# Reading substitutions in a nanobody against a response regulator receiver domain

The target is a response regulator receiver domain-containing protein from Polyangia.

Target sequence: MAHPGVVFLDDDKDLRDLFVDVVALLAERECLTVGSVDELVHNRKQVLGADLVILDINLGPGLPSGLDAYKWLREQNYRGQVVFLTGHAASHPLVAEARQFAGVRVYEKPLPVPTIARLLEREPD

Starting nanobody, numbered sequentially along its chain: EVQLVESGGGLVQPGRSLTLSCAASGFTISINNMGWYRQAPGKQRELVAAIFRGHTNYADSVKGRFTISRDNAKNSIYLQMNSLRPEDTALYYCAKIPLSLGFLGASVEPDYWGQGTQVTVSS

The predicted pose of the binder on its target:
Amino acid sequence: MAHPGVVFLDDDKDLRDLFVDVVALLAERECLTVGSVDELVHNRKQVLGADLVILDINLGPGLPSGLDAYKWLREQNYRGQVVFLTGHAASHPLVAEARQFAGVRVYEKPLPVPTIARLLEREPD
Amino acid sequence: EVQLVESGGGLVQPGRSLTLSCAASGFTISINNMGWYRQAPGKQRELVAAIFRGHTNYADSVKGRFTISRDNAKNSIYLQMNSLRPEDTALYYCAKIPLSLGFLGASVEPDYWGQGTQVTVSS
Repeated sequence: MAHPGVVFLDDDKDLRDLFVDVVALLAERECLTVGSVDELVHNRKQVLGADLVILDINLGPGLPSGLDAYKWLREQNYRGQVVFLTGHAASHPLVAEARQFAGVRVYEKPLPVPTIARLLEREPD
Repeated sequence: EVQLVESGGGLVQPGRSLTLSCAASGFTISINNMGWYRQAPGKQRELVAAIFRGHTNYADSVKGRFTISRDNAKNSIYLQMNSLRPEDTALYYCAKIPLSLGFLGASVEPDYWGQGTQVTVSS
């Protein structure tokens, strides 16, 4: 039985729904999708129990970004894997800021399914 | 061996309907991203519609007129084409498309194509 869950933060509902089906195809993992930083925080318990959190950088104008979500996870001492996902160009200020965080990868949309599979796979050896 | 066999094309008058079929063998369509492309004379192939489980995507030029569907038991996909226009005249191809998180048919070359079925819309 898959135990650690996966969290996907993206403001696009169609993309969140697709992600659930892709995860179901690849693995039997619990999958939480949220559309905003507020929803992420509201689900703190499930989020901190996950071993992978995927954060879209741009969550809409005037709203907290994926960078704000990342900073919150750091404040919570989250120890799982965090990756950023972006539709922005590499030169965008938020993308440039995201790349400065040590140990966190930034991926561009669209995210290939083999890459998702690799992120979901956790082998001790 | 992967095979995709299109059928159902023909000559139809503007405003009429036509259903295309694609039978797949050598793989299971229910867990794959499948679609229809078309190529008009002198133009590049373009995505018409794609389907993965309950998710569909349509070219803007066919939204509201065309419907993609599948029958997992027959390992087949279909394209219902209503309100056909002369601009829909093309060779229509069934395709198996790599799946990505960025929506169906986005910016990826299909893995396999069928031989195509001709649709001609003319008076």

All structures and binding effects here are model predictions, so experiments might show something different.

## L101Y

True or false: the L101Y variant is predicted to bind better than its parent sequence, the starting nanobody. False, it is predicted to do worse.

Leu101, in the binder's CDR3 loop, sits in a hydrophobic pocket lined by the target's Phe8, Leu15, Leu18, Phe19, Leu111 and Ile116. Its backbone also hydrogen-bonds to that of Leu111. With tyrosine there, the complex cannot be modelled reliably. A plausible reading is that the larger ring and its polar hydroxyl suit this oily pocket poorly, and Leu101 stays.

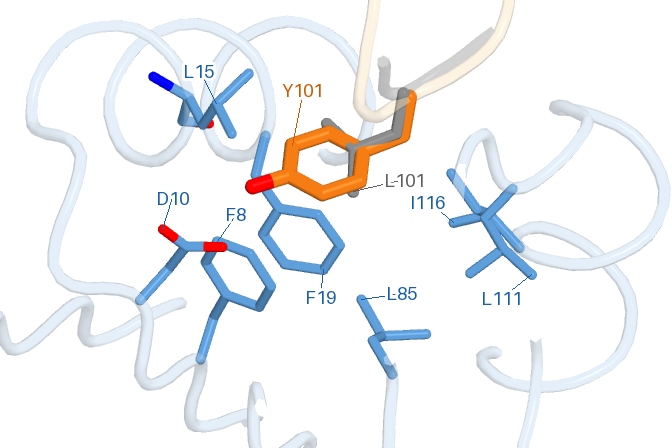
L101Y, with the old side chain in gray, the new one in orange and target residues, including Phe8, Leu15, Phe19 and Leu111, in blue. In every panel, a dashed line is a polar contact in that particular model; the text follows the consensus of the predictions, so the two can differ.

## R53V and S100P

Does a variant with R53V and S100P retain, exceed or fall short of the parent sequence's predicted binding? It falls short.

In the parent, Arg53 of CDR2 lies against the target's Asp21, while Ser100 of CDR3 grazes the target's Leu18 and the stretch from Pro110 to Val113. The variant has no dependable placement. Valine removes a positive charge beside an acid, and proline restricts the backbone next to the binder's Leu101. Either could explain the loss, and neither is kept.

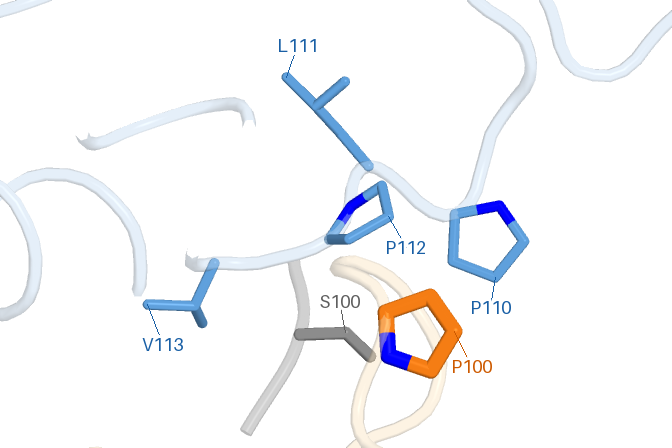
S100P beside the target's Pro110, Leu111, Pro112 and Val113.

## H55N and S100P

What is the predicted effect of H55N with S100P on binding? Negative, and strongly so.

His55 of CDR2 rests on the target's helical Asp17 and Leu18 and hydrogen-bonds to Asp21. Asparagine can also form hydrogen bonds, but it lacks the ring, and the variant's own contacts are uncertain. Because this pair shares S100P with the previous one and fares worse, H55N appears costlier than R53V in that setting. The parent sequence is unchanged.

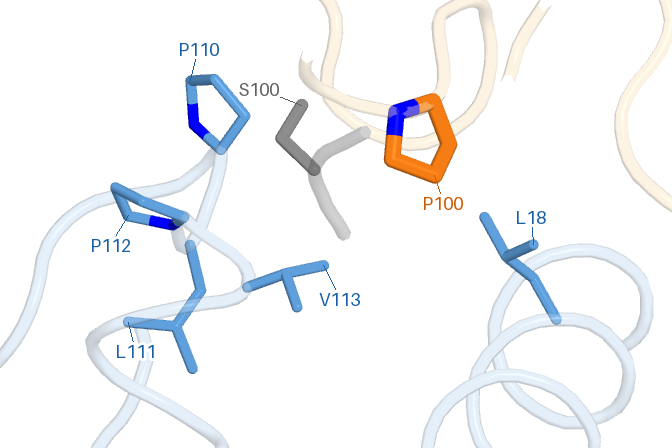
S100P, with the variant laid onto the earlier design's pose, near the target's Leu18 and Pro110 to Val113.

## L99Y

Could you check whether L99Y is expected to give the target a stronger partner than the parent sequence? No, the prediction is a weaker one.

Leu99 of CDR3 makes a nonpolar contact with the target's Val113. The tyrosine variant yields no trustworthy arrangement, so the cause is an inference: a branched aliphatic side chain may fit against valine more easily than a long, flat ring. Leucine remains.

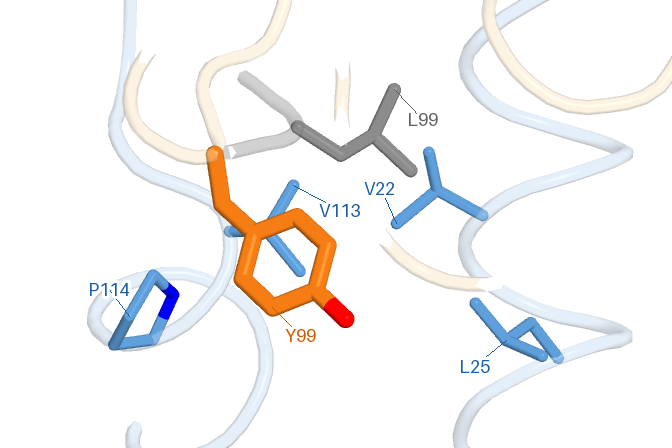
L99Y with the target's Val22, Leu25, Val113 and Pro114.

## R53Y and S100D

True or false: R53Y with S100D would outperform the parent sequence in modelled binding. False, the pair would underperform.

Tyrosine takes away the binder's positive charge next to the target's Asp21. Aspartate brings a negative charge to where Ser100 skims the largely nonpolar target loop around Pro110. Both are reasonable suspects, but the variant's position is too uncertain to separate them, and both are dropped.

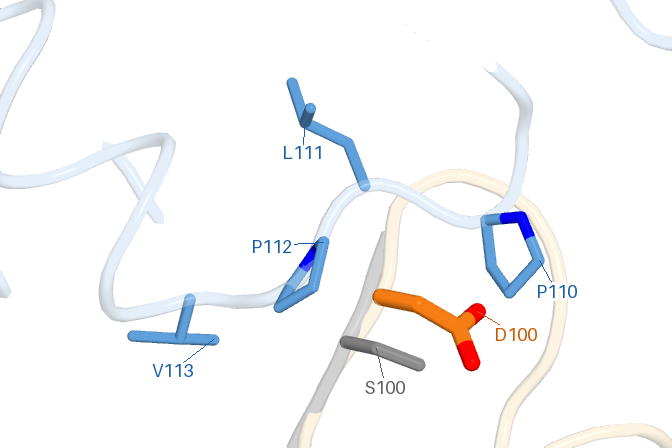
S100D next to the target's Pro110, Leu111, Pro112 and Val113.

## T28S and S107G

Determine whether the variant with T28S and S107G retains, exceeds or falls short of the computed binding of the parent sequence. It exceeds it.

Neither binder position, 28 in CDR1 or 107 in CDR3, touches the target consistently before or after. Elsewhere, the binder's His55 now leans against the target's Asp21, in addition to hydrogen-bonding with it. Glycine might let CDR3 settle differently, but the contacts do not explain the gain or assign it to one substitution. Both enter the parent sequence.

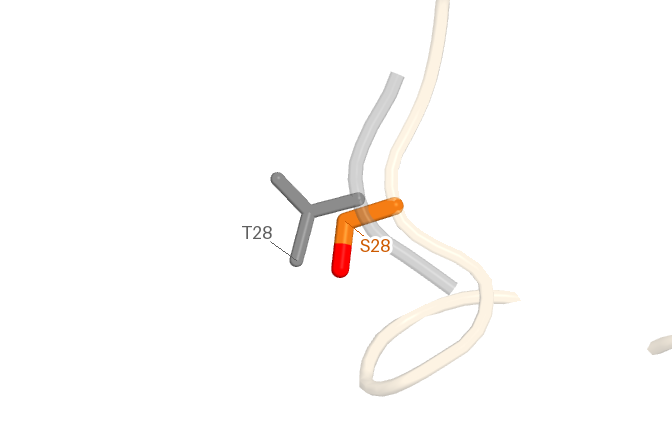
T28S, with no target residue near enough to be drawn.

## S100A and F103M

What do S100A and F103M together do to predicted binding? Improve it.

Where the binder's Ser100 only brushes the target, Ala100 settles against the target's Pro110. Losing the hydroxyl leaves a small nonpolar side chain, which plausibly suits a proline ring. Further along CDR3, neither phenylalanine nor methionine at 103 holds a lasting contact. The visible difference is therefore at 100, although the credit belongs to the pair, and both are carried forward.

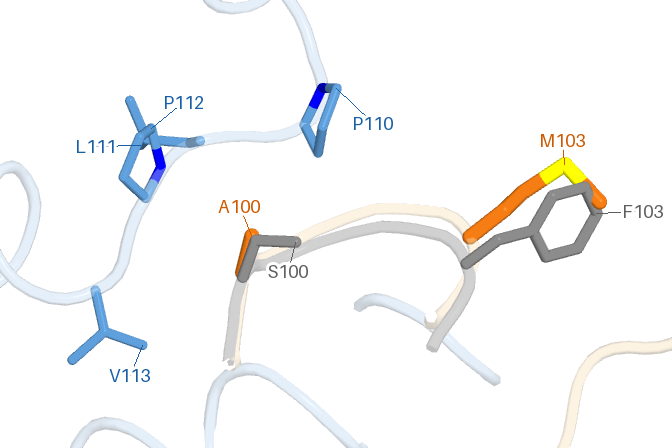
S100A and F103M with the target's Pro110, Leu111, Pro112 and Val113.

## L101Y again

Would L101Y give the target a stronger partner than the current parent sequence? No, it is predicted to give a much weaker one.

The binder's Leu101 still sits among the target's Phe8, Leu15, Leu18, Phe19 and Ile116, with its backbone bonded to Leu111. Tyrosine again leaves the binding mode unresolved. The same single substitution now loses in two backgrounds, which supports the idea that the pocket itself prefers leucine. Leu101 is retained.

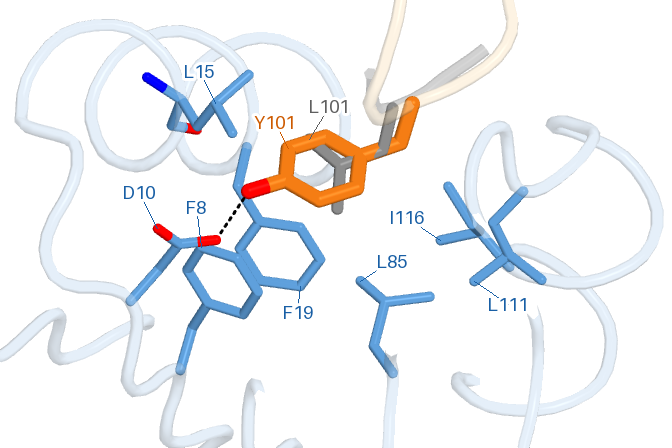
L101Y among target residues including Phe8, Leu15, Phe19, Leu111 and Ile116.

## A100D and G102F

True or false: A100D with G102F is expected to beat the parent sequence at binding the target. False, it is expected to trail by a wide margin.

These binder positions flank Leu101. Ala100 meets the target's Pro110, and Gly102 lightly touches the target's Leu15, Leu18 and Pro110. The variant cannot be placed with confidence. Aspartate may again be unwelcome beside a nonpolar loop, while phenylalanine may crowd the pocket entrance or disfavor a backbone shape that glycine allows. Neither is adopted.

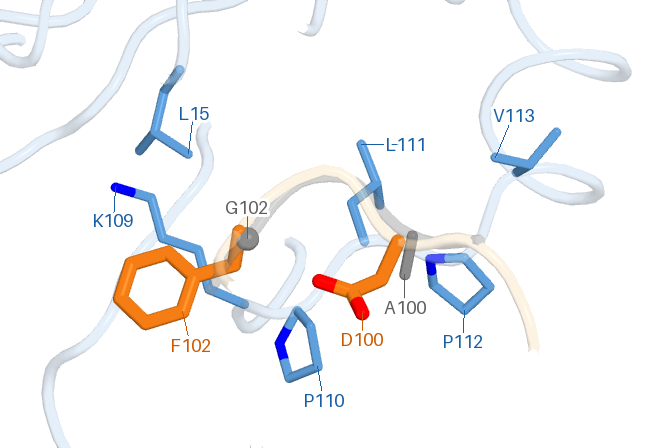
G102F and A100D near the target's Leu15 and Lys109 to Val113.

## M103P

Does M103P match, exceed or fall short of the parent sequence's predicted binding? It exceeds it by a large margin.

The binder's Met103 has no stable contact, whereas Pro103 just reaches the target's Leu15. So light a touch hardly accounts for so large a gain. Proline limits backbone rotation, so it may hold CDR3 in a shape that presents Leu101 to the pocket. Such an effect would depend on position, since both variants with proline at 100 lose ground. Pro103 joins the parent sequence.

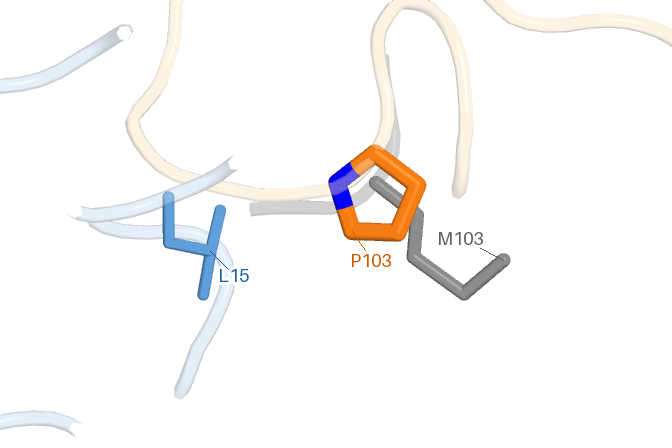
M103P beside the target's Leu15.

## F52P and L101W

What verdict describes the modelled effect of F52P and L101W on binding? Negative, with a steep drop.

Phe52 of CDR2 covers the target's Leu18, which also borders the pocket holding the binder's Leu101. No reliable complex emerges for the variant. Proline removes an aromatic surface and could distort CDR2, and tryptophan may be too bulky for the pocket. Their shares of the loss are unknown, and the parent sequence stands.

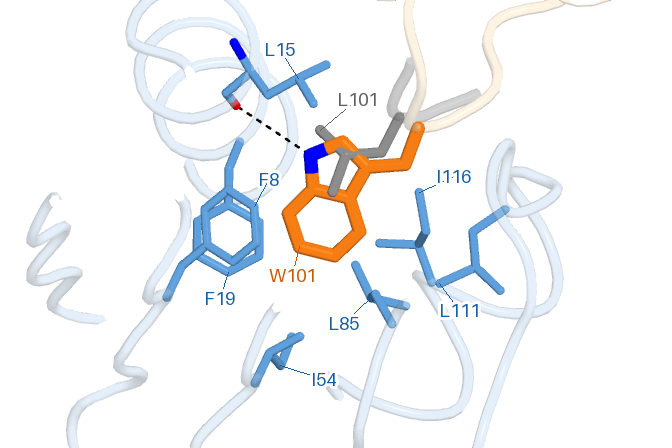
L101W among target residues including Phe8, Phe19, Ile54, Leu85 and Ile116.

## H55F and G102L

If you have a moment, can you tell whether H55F with G102L makes a stronger partner than the parent sequence? No, the computed partner is far weaker.

The binder's His55 lies against the target's Asp17, Leu18 and Asp21 and hydrogen-bonds to the last of these. Phenylalanine keeps a ring but cannot make that bond, while leucine adds bulk where the binder's Gly102 passes close to the target. With the variant's placement uncertain, either explanation is possible. Both substitutions are set aside.

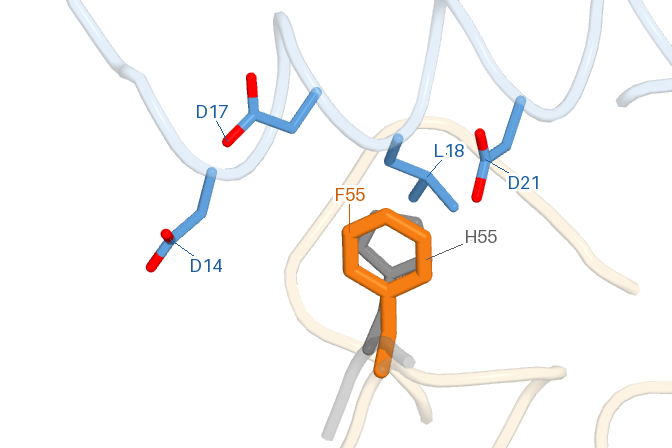
H55F with the target's Asp14, Asp17, Leu18 and Asp21.

## L99K and L101E

True or false: the variant with L99K and L101E would surpass the parent sequence in predicted binding. False, it would fall far behind.

In this parent, the binder's Leu99 both touches the target's Val113 and shares a backbone hydrogen bond with it, while Leu101 fills the pocket. The variant makes both leucines charged and has no well-defined bound position. Moving a charge from water onto a nonpolar surface is costly, which probably explains the result. Both leucines stay.

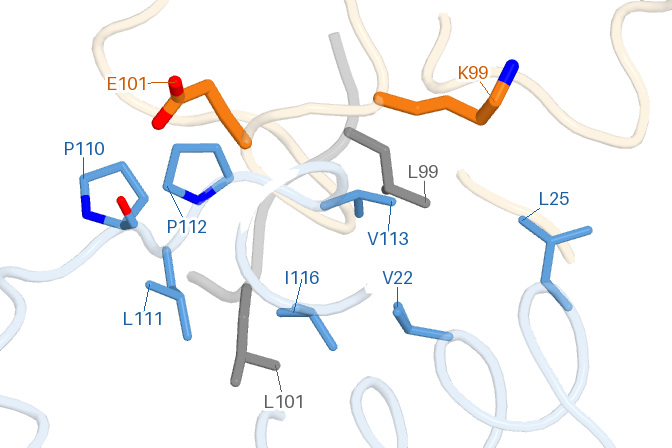
L101E and L99K, with the variant laid onto the earlier design's pose, near target residues including Val22, Leu25, Leu111, Val113 and Ile116.

## H55Y and L101M

Decide whether H55Y with L101M retains, exceeds or falls short of the parent sequence's expected binding. It falls far short.

The binder's Tyr55 keeps the hydrogen bond to the target's Asp21, though it no longer nestles against that residue. It still touches the target's Asp17 and Leu18 and adds hydrogen bonds to their backbone. Met101 keeps leucine's pocket contacts and backbone bond, and also presses against the target's Leu111.

These contacts do not explain such a loss. Methionine's flexibility or tyrosine's size might carry a cost, and added contacts evidently do not guarantee a better prediction. The pair is not kept.

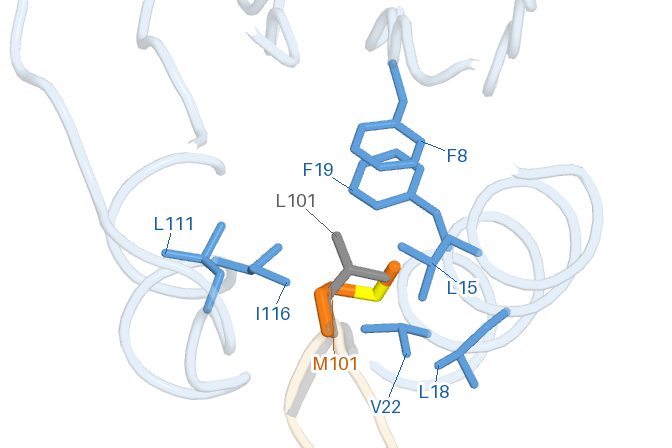
L101M among target residues including Phe8, Leu15, Leu18, Phe19, Leu111 and Ile116.

## H55W and A100I

What effect are H55W and A100I predicted to have on binding? Negative.

The binder's Trp55 preserves the hydrogen bond to the target's Asp21 and the contacts with Asp17 and Leu18, but trades close packing against Asp21 for Asp14. Ile100 meets the target's Pro110 as alanine does, and the binder's Leu101 gains contact with the target's Leu111. The larger side chains may fit less comfortably, though the contacts show no clear cause. Neither is carried forward.

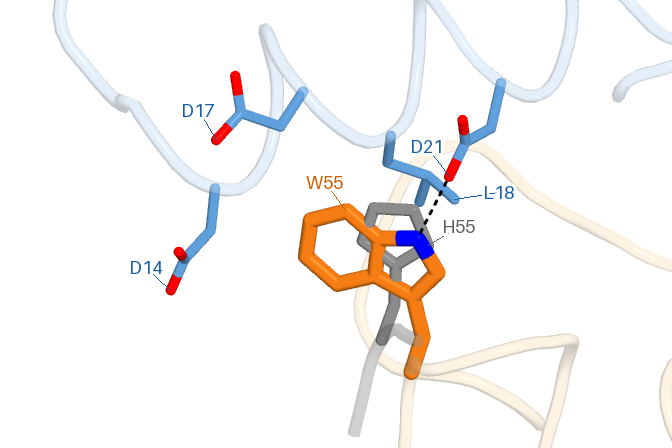
H55W with the target's Asp14, Asp17, Leu18 and Asp21.

## The resulting design and what the target favors

The best design is the one obtained with M103P, and it differs from the start by T28S, S100A, F103P and S107G. It is predicted to bind far better than the starting nanobody, with moderate confidence in the modelled interface.

Final sequence: EVQLVESGGGLVQPGRSLTLSCAASGFSISINNMGWYRQAPGKQRELVAAIFRGHTNYADSVKGRFTISRDNAKNSIYLQMNSLRPEDTALYYCAKIPLALGPLGAGVEPDYWGQGTQVTVSS

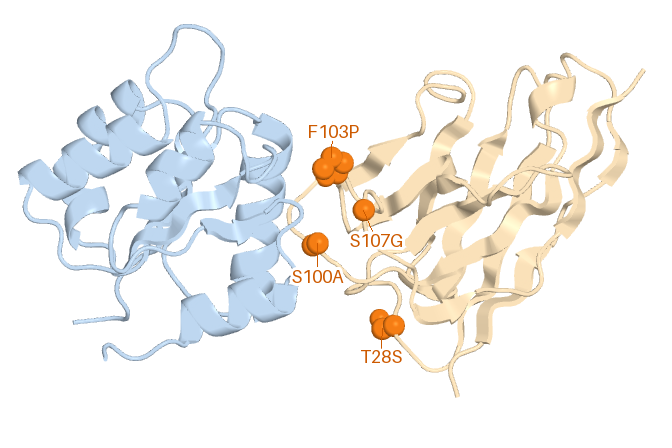
The whole final complex, with the target in pale blue, the binder in pale orange and the side chains that differ from the start as orange spheres.

The predictions favor a binder with leucine at 101, seated in the target's pocket of Phe8, Leu15, Leu18, Phe19 and Ile116. Backbone hydrogen bonds tie the binder's Leu101 and Leu99 to the target's Leu111 and Val113, respectively. Around them, the favored CDR3 has a small alanine at 100 against the target's Pro110, glycine at 102 and proline at 103, the only gain traced to a single substitution. Ser28 and Gly107 are favored as a pair, without steady contacts of their own.

Along the target's helix, the predictions favor histidine at binder position 55, a compact ring that can hydrogen-bond to Asp21. Nonpolar side chains complete the interface, with the binder's Phe52 and Leu104 on the target's Leu18 and its Ile31 on the target's Leu25.

The clearest thing to avoid is tyrosine at binder position 99 or 101. Less certainly, because the evidence comes from paired substitutions, the predictions also disfavor charges at 99 to 101, proline or isoleucine at 100, tryptophan or methionine at 101, bulk at 102, and the replacements tried for Phe52, Arg53 and His55.